Antibody recognition of a bacterial DUF3553 domain

A glutamate in one loop of a bacterial DUF3553 domain-containing protein sat ringed by antibody hydroxyl groups in the starting model of this complex. The antibody, an Fv, was mutated stepwise, and each variant was compared with the best so far, the working design. All structures and changes in binding came from computation, not experiment.

Target sequence: MSIARSQLSPEQLAHKWNRRFPIGTRVRYWTGTRDKPGKVSVTKSEAQVLGGHTAVLWVEGESGCISLSHVEPIAGGAA

Starting antibody: VH: QVQLQESGPGLVKPSETLSLTCTVSGGSISGYYSSWVRQPPGKGLEWIGYISSSGIAYYNPSLKSRLTISVDMSKSQFSLTLSSATAADTAVYYCARGGLLFDVGSGDYWGQGTLVTVSS VL: DIVMTQSPLSLPVTPGEPASISCRSSQSLLHSDGYSALAWYLQKPGQSPQLLIYLASNRFSGVPDRFSGSGSGTDFTLKISRVEAEDVGVYYCMQILTLLYTFGQGTRLEIK

Co-folded model of the target and the binder:
Amino acid sequence: MSIARSQLSPEQLAHKWNRRFPIGTRVRYWTGTRDKPGKVSVTKSEAQVLGGHTAVLWVEGESGCISLSHVEPIAGGAA
Amino acid sequence: QVQLQESGPGLVKPSETLSLTCTVSGGSISGYYSSWVRQPPGKGLEWIGYISSSGIAYYNPSLKSRLTISVDMSKSQFSLTLSSATAADTAVYYCARGGLLFDVGSGDYWGQGTLVTVSS
Amino acid sequence: DIVMTQSPLSLPVTPGEPASISCRSSQSLLHSDGYSALAWYLQKPGQSPQLLIYLASNRFSGVPDRFSGSGSGTDFTLKISRVEAEDVGVYYCMQILTLLYTFGQGTRLEIK
Repeated sequence: MSIARSQLSPEQLAHKWNRRFPIGTRVRYWTGTRDKPGKVSVTKSEAQVLGGHTAVLWVEGESGCISLSHVEPIAGGAA
Repeated sequence: QVQLQESGPGLVKPSETLSLTCTVSGGSISGYYSSWVRQPPGKGLEWIGYISSSGIAYYNPSLKSRLTISVDMSKSQFSLTLSSATAADTAVYYCARGGLLFDVGSGDYWGQGTLVTVSS
Repeated sequence: DIVMTQSPLSLPVTPGEPASISCRSSQSLLHSDGYSALAWYLQKPGQSPQLLIYLASNRFSGVPDRFSGSGSGTDFTLKISRVEAEDVGVYYCMQILTLLYTFGQGTRLEIK
């Protein structure tokens, strides 16, 4: 009998990201809906939790943080 | 029952290095961001920087060239050094854990603050 | 660099009356997830700052419900529905949208 997987908390999501991906990781990201081609950049921060609600990080070229739900690592490694 | 306490010299001569340590008791710094904030006498708050428990620091750009923040997990301490001190660095210095993006659910903990005077 | 501007800078209040403090940012603090990245702190006389409100409107644990935050984008307000003597101090707004957080100038609330 399979058990539905619990959704990870924002803290758990940030921790999971930080264990796998160093600062400088090349990513595709979206500042809006994901139905557009994403932008490409490199991360300039660890993943952090915005006010207890959303796991976020910063990338080069953006002043505001990006939700981890809108960030995907891509091949090519750190810059 | 988490408590933070700043320690270090209260008087620093110009051009010397300002150095402070924050000791965390009754809790851990593991998994939290640790911050330094300062307040010149009679003035507002200024965020100096913060550091993750893995040692990644984020600095105020206006101070970055003189600033180092470090963490010592074995002692539950994090530290601040600010080289080439001037009178403009005279302030009450606070250390903090929580009250930021990462720590809101974990509490809002500040030290009592320590005055550092930069004077001849 | 996001500039945070508070008004008024000094706010004398009679006990039991409401108080309102304004904070304006030079850029929108609205995050794509619908949250505004704005916090309010209180520094009581002789004490360290303490968090009151995060994400513009969420009261931090233990903060009395007479404190409320509102606003979105660039304009934010902290309200105290009925000021008590223990509310005296300097109130700061702070943006948390960018990697480096910045404070407003502070609003000194005093009992007149």

Numbering runs sequentially along each chain. The heavy chain met that glutamate, target E46, and nearby Q48. The light chain covered target L50, H53, W58 and the loop around C65.

The first variant combined heavy-chain Y33->S in CDR-H1 with light-chain D33->Y in CDR-L1. The tyrosine had hydrogen-bonded to target E46 and packed against Q48, while the aspartate had hydrogen-bonded to target T54. For predicted binding, the pair was detrimental. The variant could not be placed reliably on the target. Serine may have been too short, or tyrosine too bulky, but the effects could not be separated.

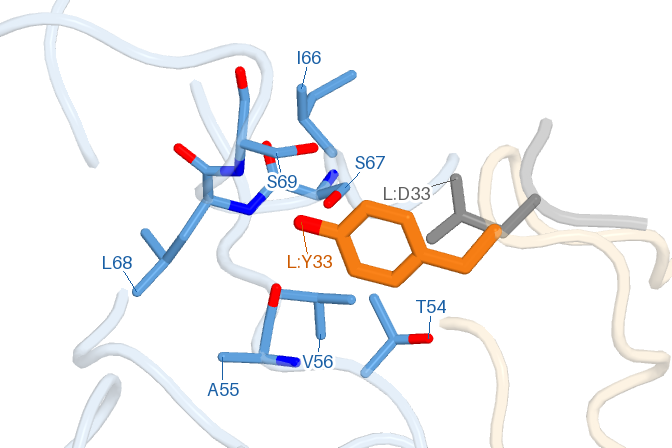
Light-chain D33->Y, overlaid on the earlier pose near target T54, V56 and S67, with the old side chain gray, the new one orange and target residues blue. Only one of the repeated predictions is pictured each time, with dashes for its possible hydrogen bonds; the discussion ignores those that don't recur across predictions.

Light-chain Y101->K replaced a CDR-L3 tyrosine that only grazed target Q48. Predicted binding was enhanced, and this variant became the working design. The lysine merely brushed target W58, which did little to explain the gain. The benefit may have been indirect, since heavy-chain Y58 acquired another hydrogen bond to target E46.

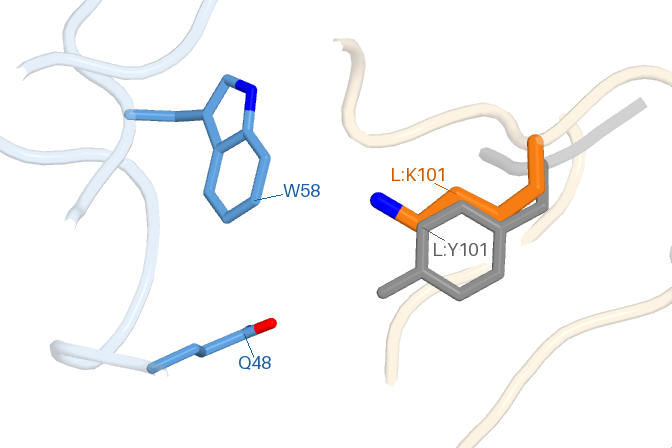
Light-chain Y101->K with target Q48 and W58.

Heavy-chain Y58->R in CDR-H2 was paired with heavy-chain F102->L in CDR-H3. The tyrosine had rested on target S45 and hydrogen-bonded to both the backbone and side chain of E46, and the phenylalanine had leaned on target Q48. The combination was computed to be strongly unfavorable. No dependable pose emerged. Although arginine can pair with glutamate, removing two aromatic rings may have cost too much shape complementarity.

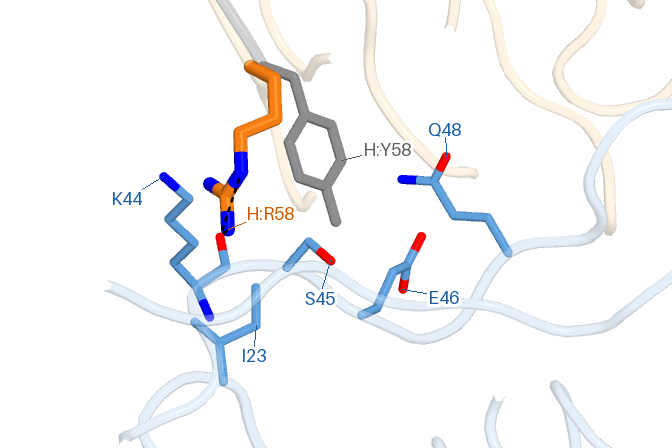
Heavy-chain Y58->R with target S45, E46 and Q48.

Heavy-chain S52->E altered a CDR-H2 serine that hydrogen-bonded to target E46. The variant's affinity was estimated to be far below that of the working design. Its position on the target was uncertain, but a likely cause was the replacement of a small hydrogen-bond donor with a larger carboxylate that would repel the glutamate.

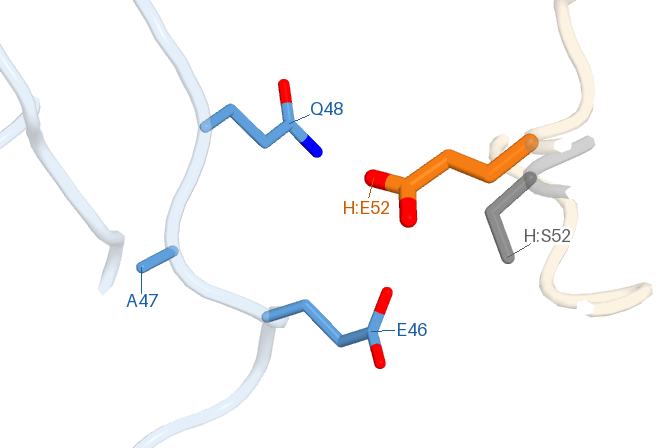
Heavy-chain S52->E with target E46, A47 and Q48.

Light-chain L99->E changed a CDR-L3 leucine lying against target K44 and W58. As far as modelled binding went, the mutation was detrimental. The glutamate kept both contacts and formed a salt bridge with K44, while heavy-chain Y58 lost a hydrogen bond to target E46. The ion pair probably did not repay the cost of drawing a charge out of water and placing it beside a tryptophan.

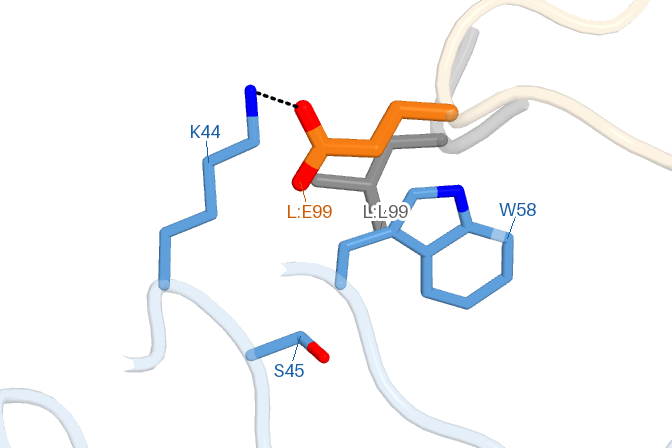
Light-chain L99->E with target K44, S45 and W58.

Another variant joined light-chain L99->Q, at that same leucine, to light-chain Y35->T, at a CDR-L1 tyrosine resting on target H53. Predicted binding was diminished. The threonine still touched H53, and light-chain D33 gained a hydrogen bond to it, but the glutamine kept only target W58 and lost K44. This was consistent with a nonpolar preference at light-chain position 99, although the missing tyrosine ring could also have been responsible.

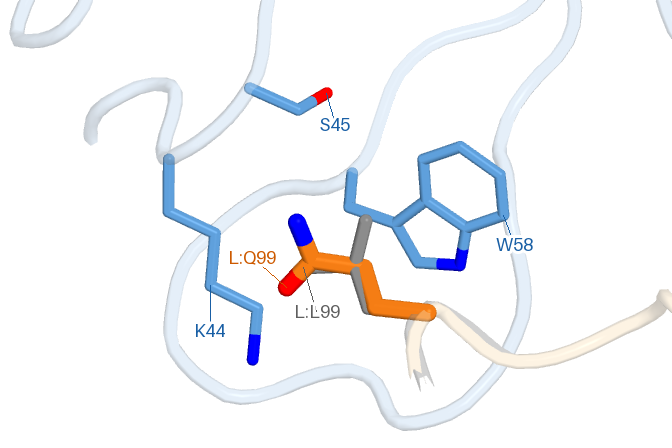
Light-chain L99->Q with target K44, S45 and W58.

Heavy-chain D103->S in CDR-H3 came together with light-chain L97->F in CDR-L3. The aspartate had lain near the like charge of target E11. The leucine had packed against target G64 and used its backbone to hydrogen-bond with W58 and C65. The pair was predicted to be favorable, and both mutations entered the working design. The serine lightly touched target E11 and G52, while the phenylalanine kept the backbone bonds and extended its packing to C65. Light-chain Q27 also gained a hydrogen bond to target S63, and light-chain A37 met target L50. Relief of repulsion and broader packing were both plausible causes, and neither was tested alone.

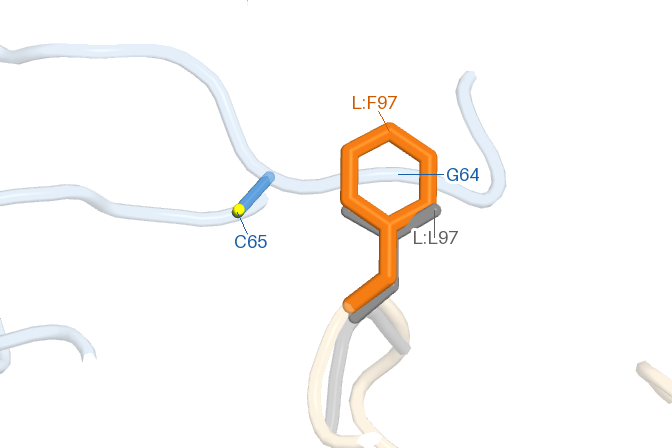
Light-chain L97->F with target G64 and C65.

Heavy-chain Y58->L changed only the tyrosine that engaged target S45 and E46. Affinity was estimated to fall far below that of the working design. The leucine made no lasting contact. Heavy-chain Y33 lost its hydrogen bond to target E46, heavy-chain Y50 its packing on target Q48, and light-chain Y35 a hydrogen bond to target H53, although light-chain Y54 gained contact with target G51. The tyrosine's ring and hydroxyl apparently steadied the wider interface, a role that neither leucine nor, perhaps, the earlier arginine could fill.

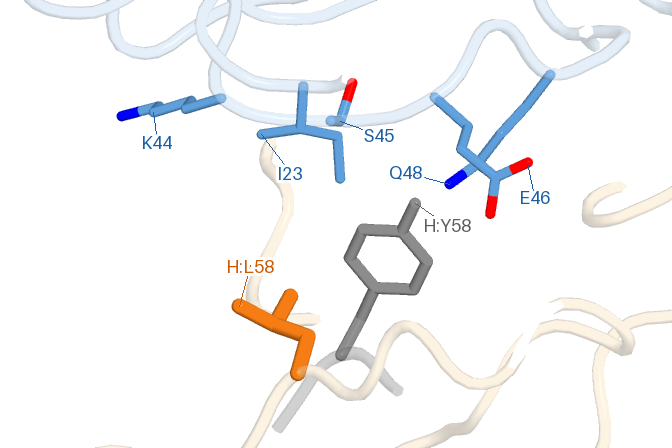
Heavy-chain Y58->L with target S45, E46 and Q48.

Heavy-chain S54->Y enlarged another CDR-H2 serine that hydrogen-bonded to target E46. Where predicted binding was concerned, it was detrimental. The tyrosine only skimmed target H15 and E46, and the bond was gone. A hydroxyl remained, but the ring presumably carried it too far out to serve the glutamate.

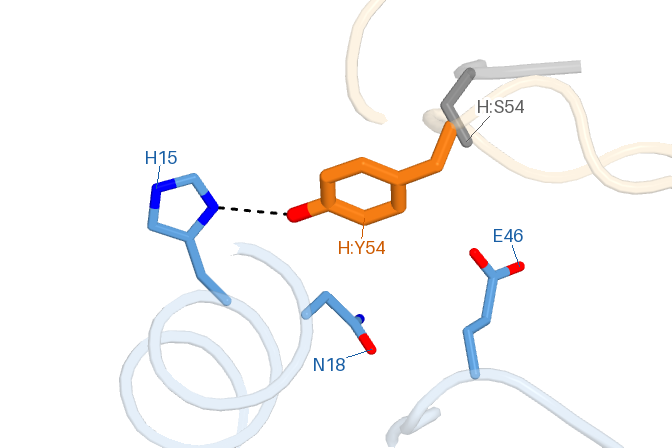
Heavy-chain S54->Y with target H15, N18 and E46.

Light-chain L99->I returned to the leucine that now touched target K44, S45 and W58. Modelled binding was essentially preserved, and the working design kept leucine. Isoleucine still packed against K44 and W58. Set beside the glutamate and glutamine variants, this suggested that nonpolar character mattered more than the exact branching.

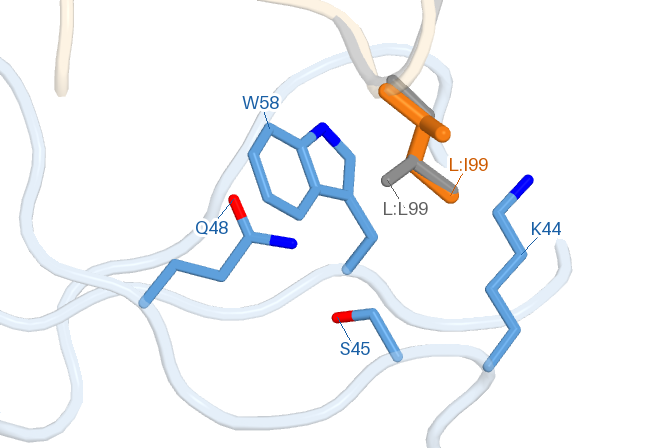
Light-chain L99->I with target K44, S45 and W58.

Light-chain Y54->L replaced a framework tyrosine in faint contact with target G51. It had no appreciable computed effect and was not adopted. The leucine settled against G51, but a glycine offers little surface to bury, which may explain why the closer contact brought no gain.

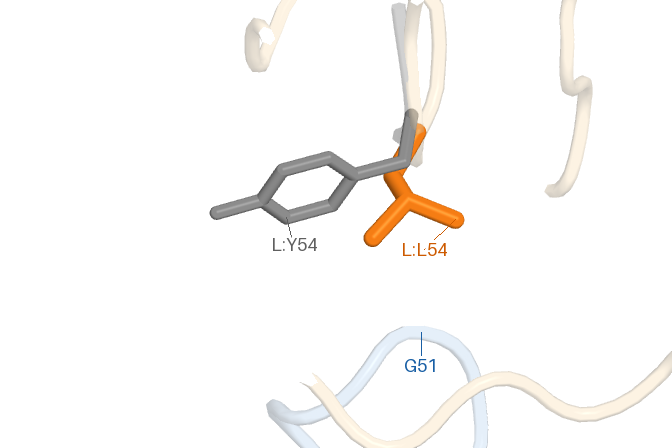
Light-chain Y54->L with target G51.

Light-chain H31->N shrank a CDR-L1 histidine that touched target L50, T54, V56 and S67. The variant's affinity was estimated to exceed that of the working design, which it replaced. The asparagine retained only L50, and light-chain Y35 lost its hydrogen bond to target H53. However, light-chain S32 now hydrogen-bonded to the backbone of target S67 and packed against H70, and light-chain D33 also bonded to target S67. The smaller residue seemingly let its neighbors approach the target more closely.

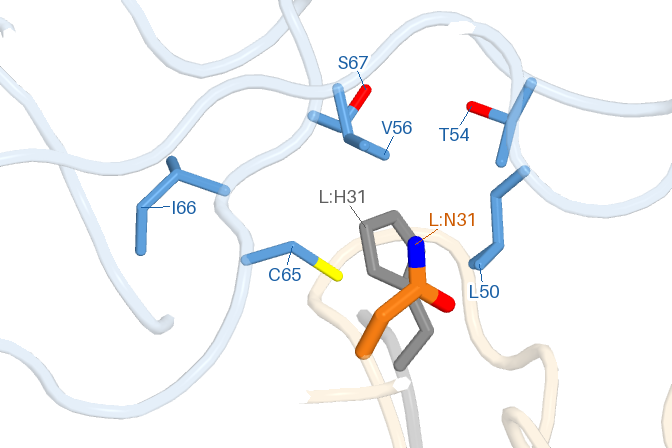
Light-chain H31->N with target L50, T54, V56 and S67.

Heavy-chain L100->I and V104->P were combined in CDR-H3. The leucine had grazed target G51, and the valine both G51 and G52. For predicted binding the pair was about neutral, and neither mutation was kept. The isoleucine had no persistent contact, while the proline lay against target G52. Both positions seemed peripheral, though opposing effects could have cancelled.

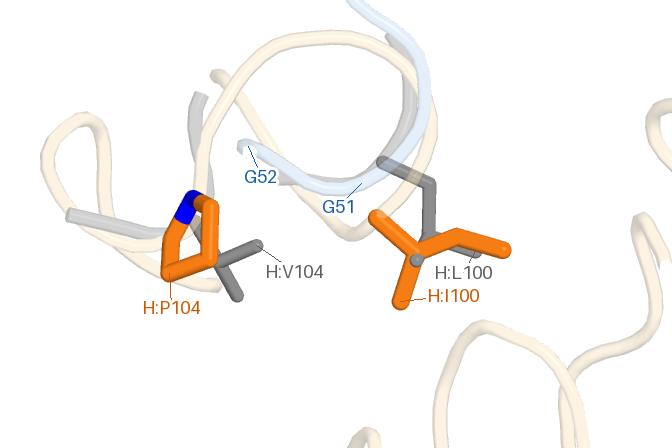
Heavy-chain L100->I and V104->P with target G51 and G52.

Heavy-chain V104->P was then made alone, at the same valine beside the two target glycines. Predicted binding was again roughly preserved, and the working design stood. This time the proline packed against target G51. The loop apparently tolerated its rigidity without profiting from it, and the result implied that heavy-chain L100->I had also mattered little.

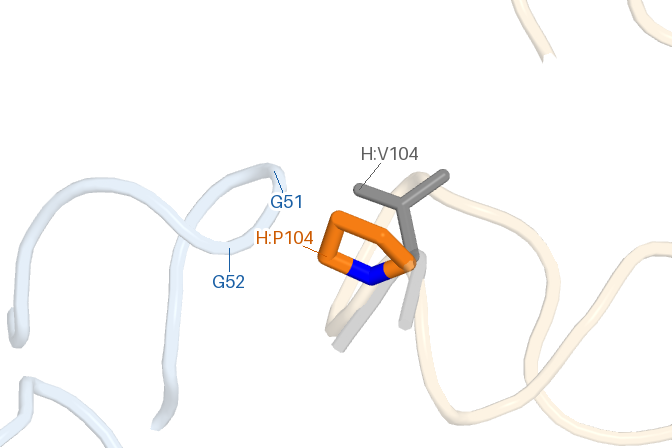
Heavy-chain V104->P with target G51 and G52.

Light-chain F97->K replaced the phenylalanine that covered target G64 and C65 and made backbone hydrogen bonds to W58 and C65. The mutation was predicted to be strongly unfavorable. The lysine kept both bonds and the G64 contact but no longer packed on C65. Light-chain N31 also lost target L50, and light-chain D33 lost target S67. Since both leucine and phenylalanine had been accommodated here, the position probably needed a nonpolar side chain, whose loss loosened CDR-L1 as well.

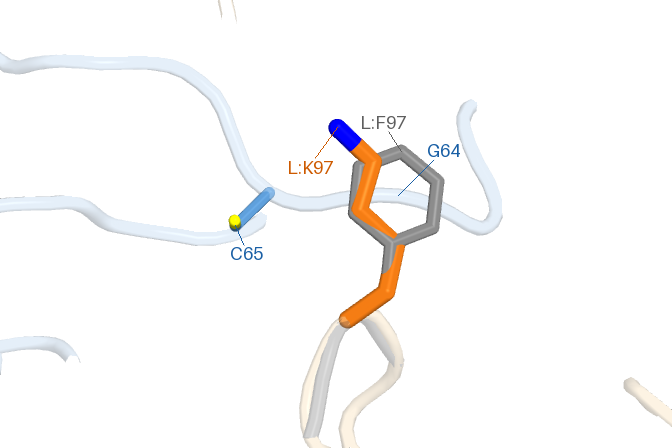
Light-chain F97->K with target G64 and C65.

The best design overall carried heavy-chain D103->S and light-chain H31->N, L97->F and Y101->K. It was predicted to bind far better than the starting antibody, with a confidently modelled interface in which heavy-chain S103 hydrogen-bonded to target E11.

Final antibody: VH: QVQLQESGPGLVKPSETLSLTCTVSGGSISGYYSSWVRQPPGKGLEWIGYISSSGIAYYNPSLKSRLTISVDMSKSQFSLTLSSATAADTAVYYCARGGLLFSVGSGDYWGQGTLVTVSS VL: DIVMTQSPLSLPVTPGEPASISCRSSQSLLNSDGYSALAWYLQKPGQSPQLLIYLASNRFSGVPDRFSGSGSGTDFTLKISRVEAEDVGVYYCMQIFTLLKTFGQGTRLEIK

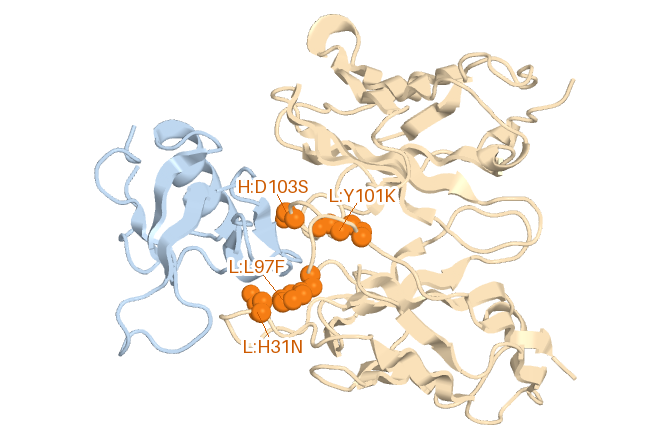
The final complex, with the target pale blue, the antibody pale orange and side chains that differ from the start as orange spheres.

Around target E46 and Q48, the predictions favored neutral hydrogen-bond donors of the right length: serines at heavy-chain 52 and 54 and a tyrosine at heavy-chain 58, accompanied by heavy-chain Y33 and Y50, whose individual contributions were not isolated. On the light chain they favored nonpolar side chains in CDR-L3, with phenylalanine at 97 over target G64 and C65, and leucine or isoleucine at 99 against target K44 and W58. Asparagine was preferred to histidine at light-chain 31, with light-chain S32 and D33 bonding to the target loop around S67. Lysine at light-chain 101 helped for unclear reasons, and the edits facing target G51 and G52 made little difference.

The predictions argued against an acid beside target E46, and possibly E11, against bulk in place of the CDR-H2 serines, and against removing heavy-chain Y58. They also disfavored charge at light-chain 97 or 99, even where it offered a salt bridge.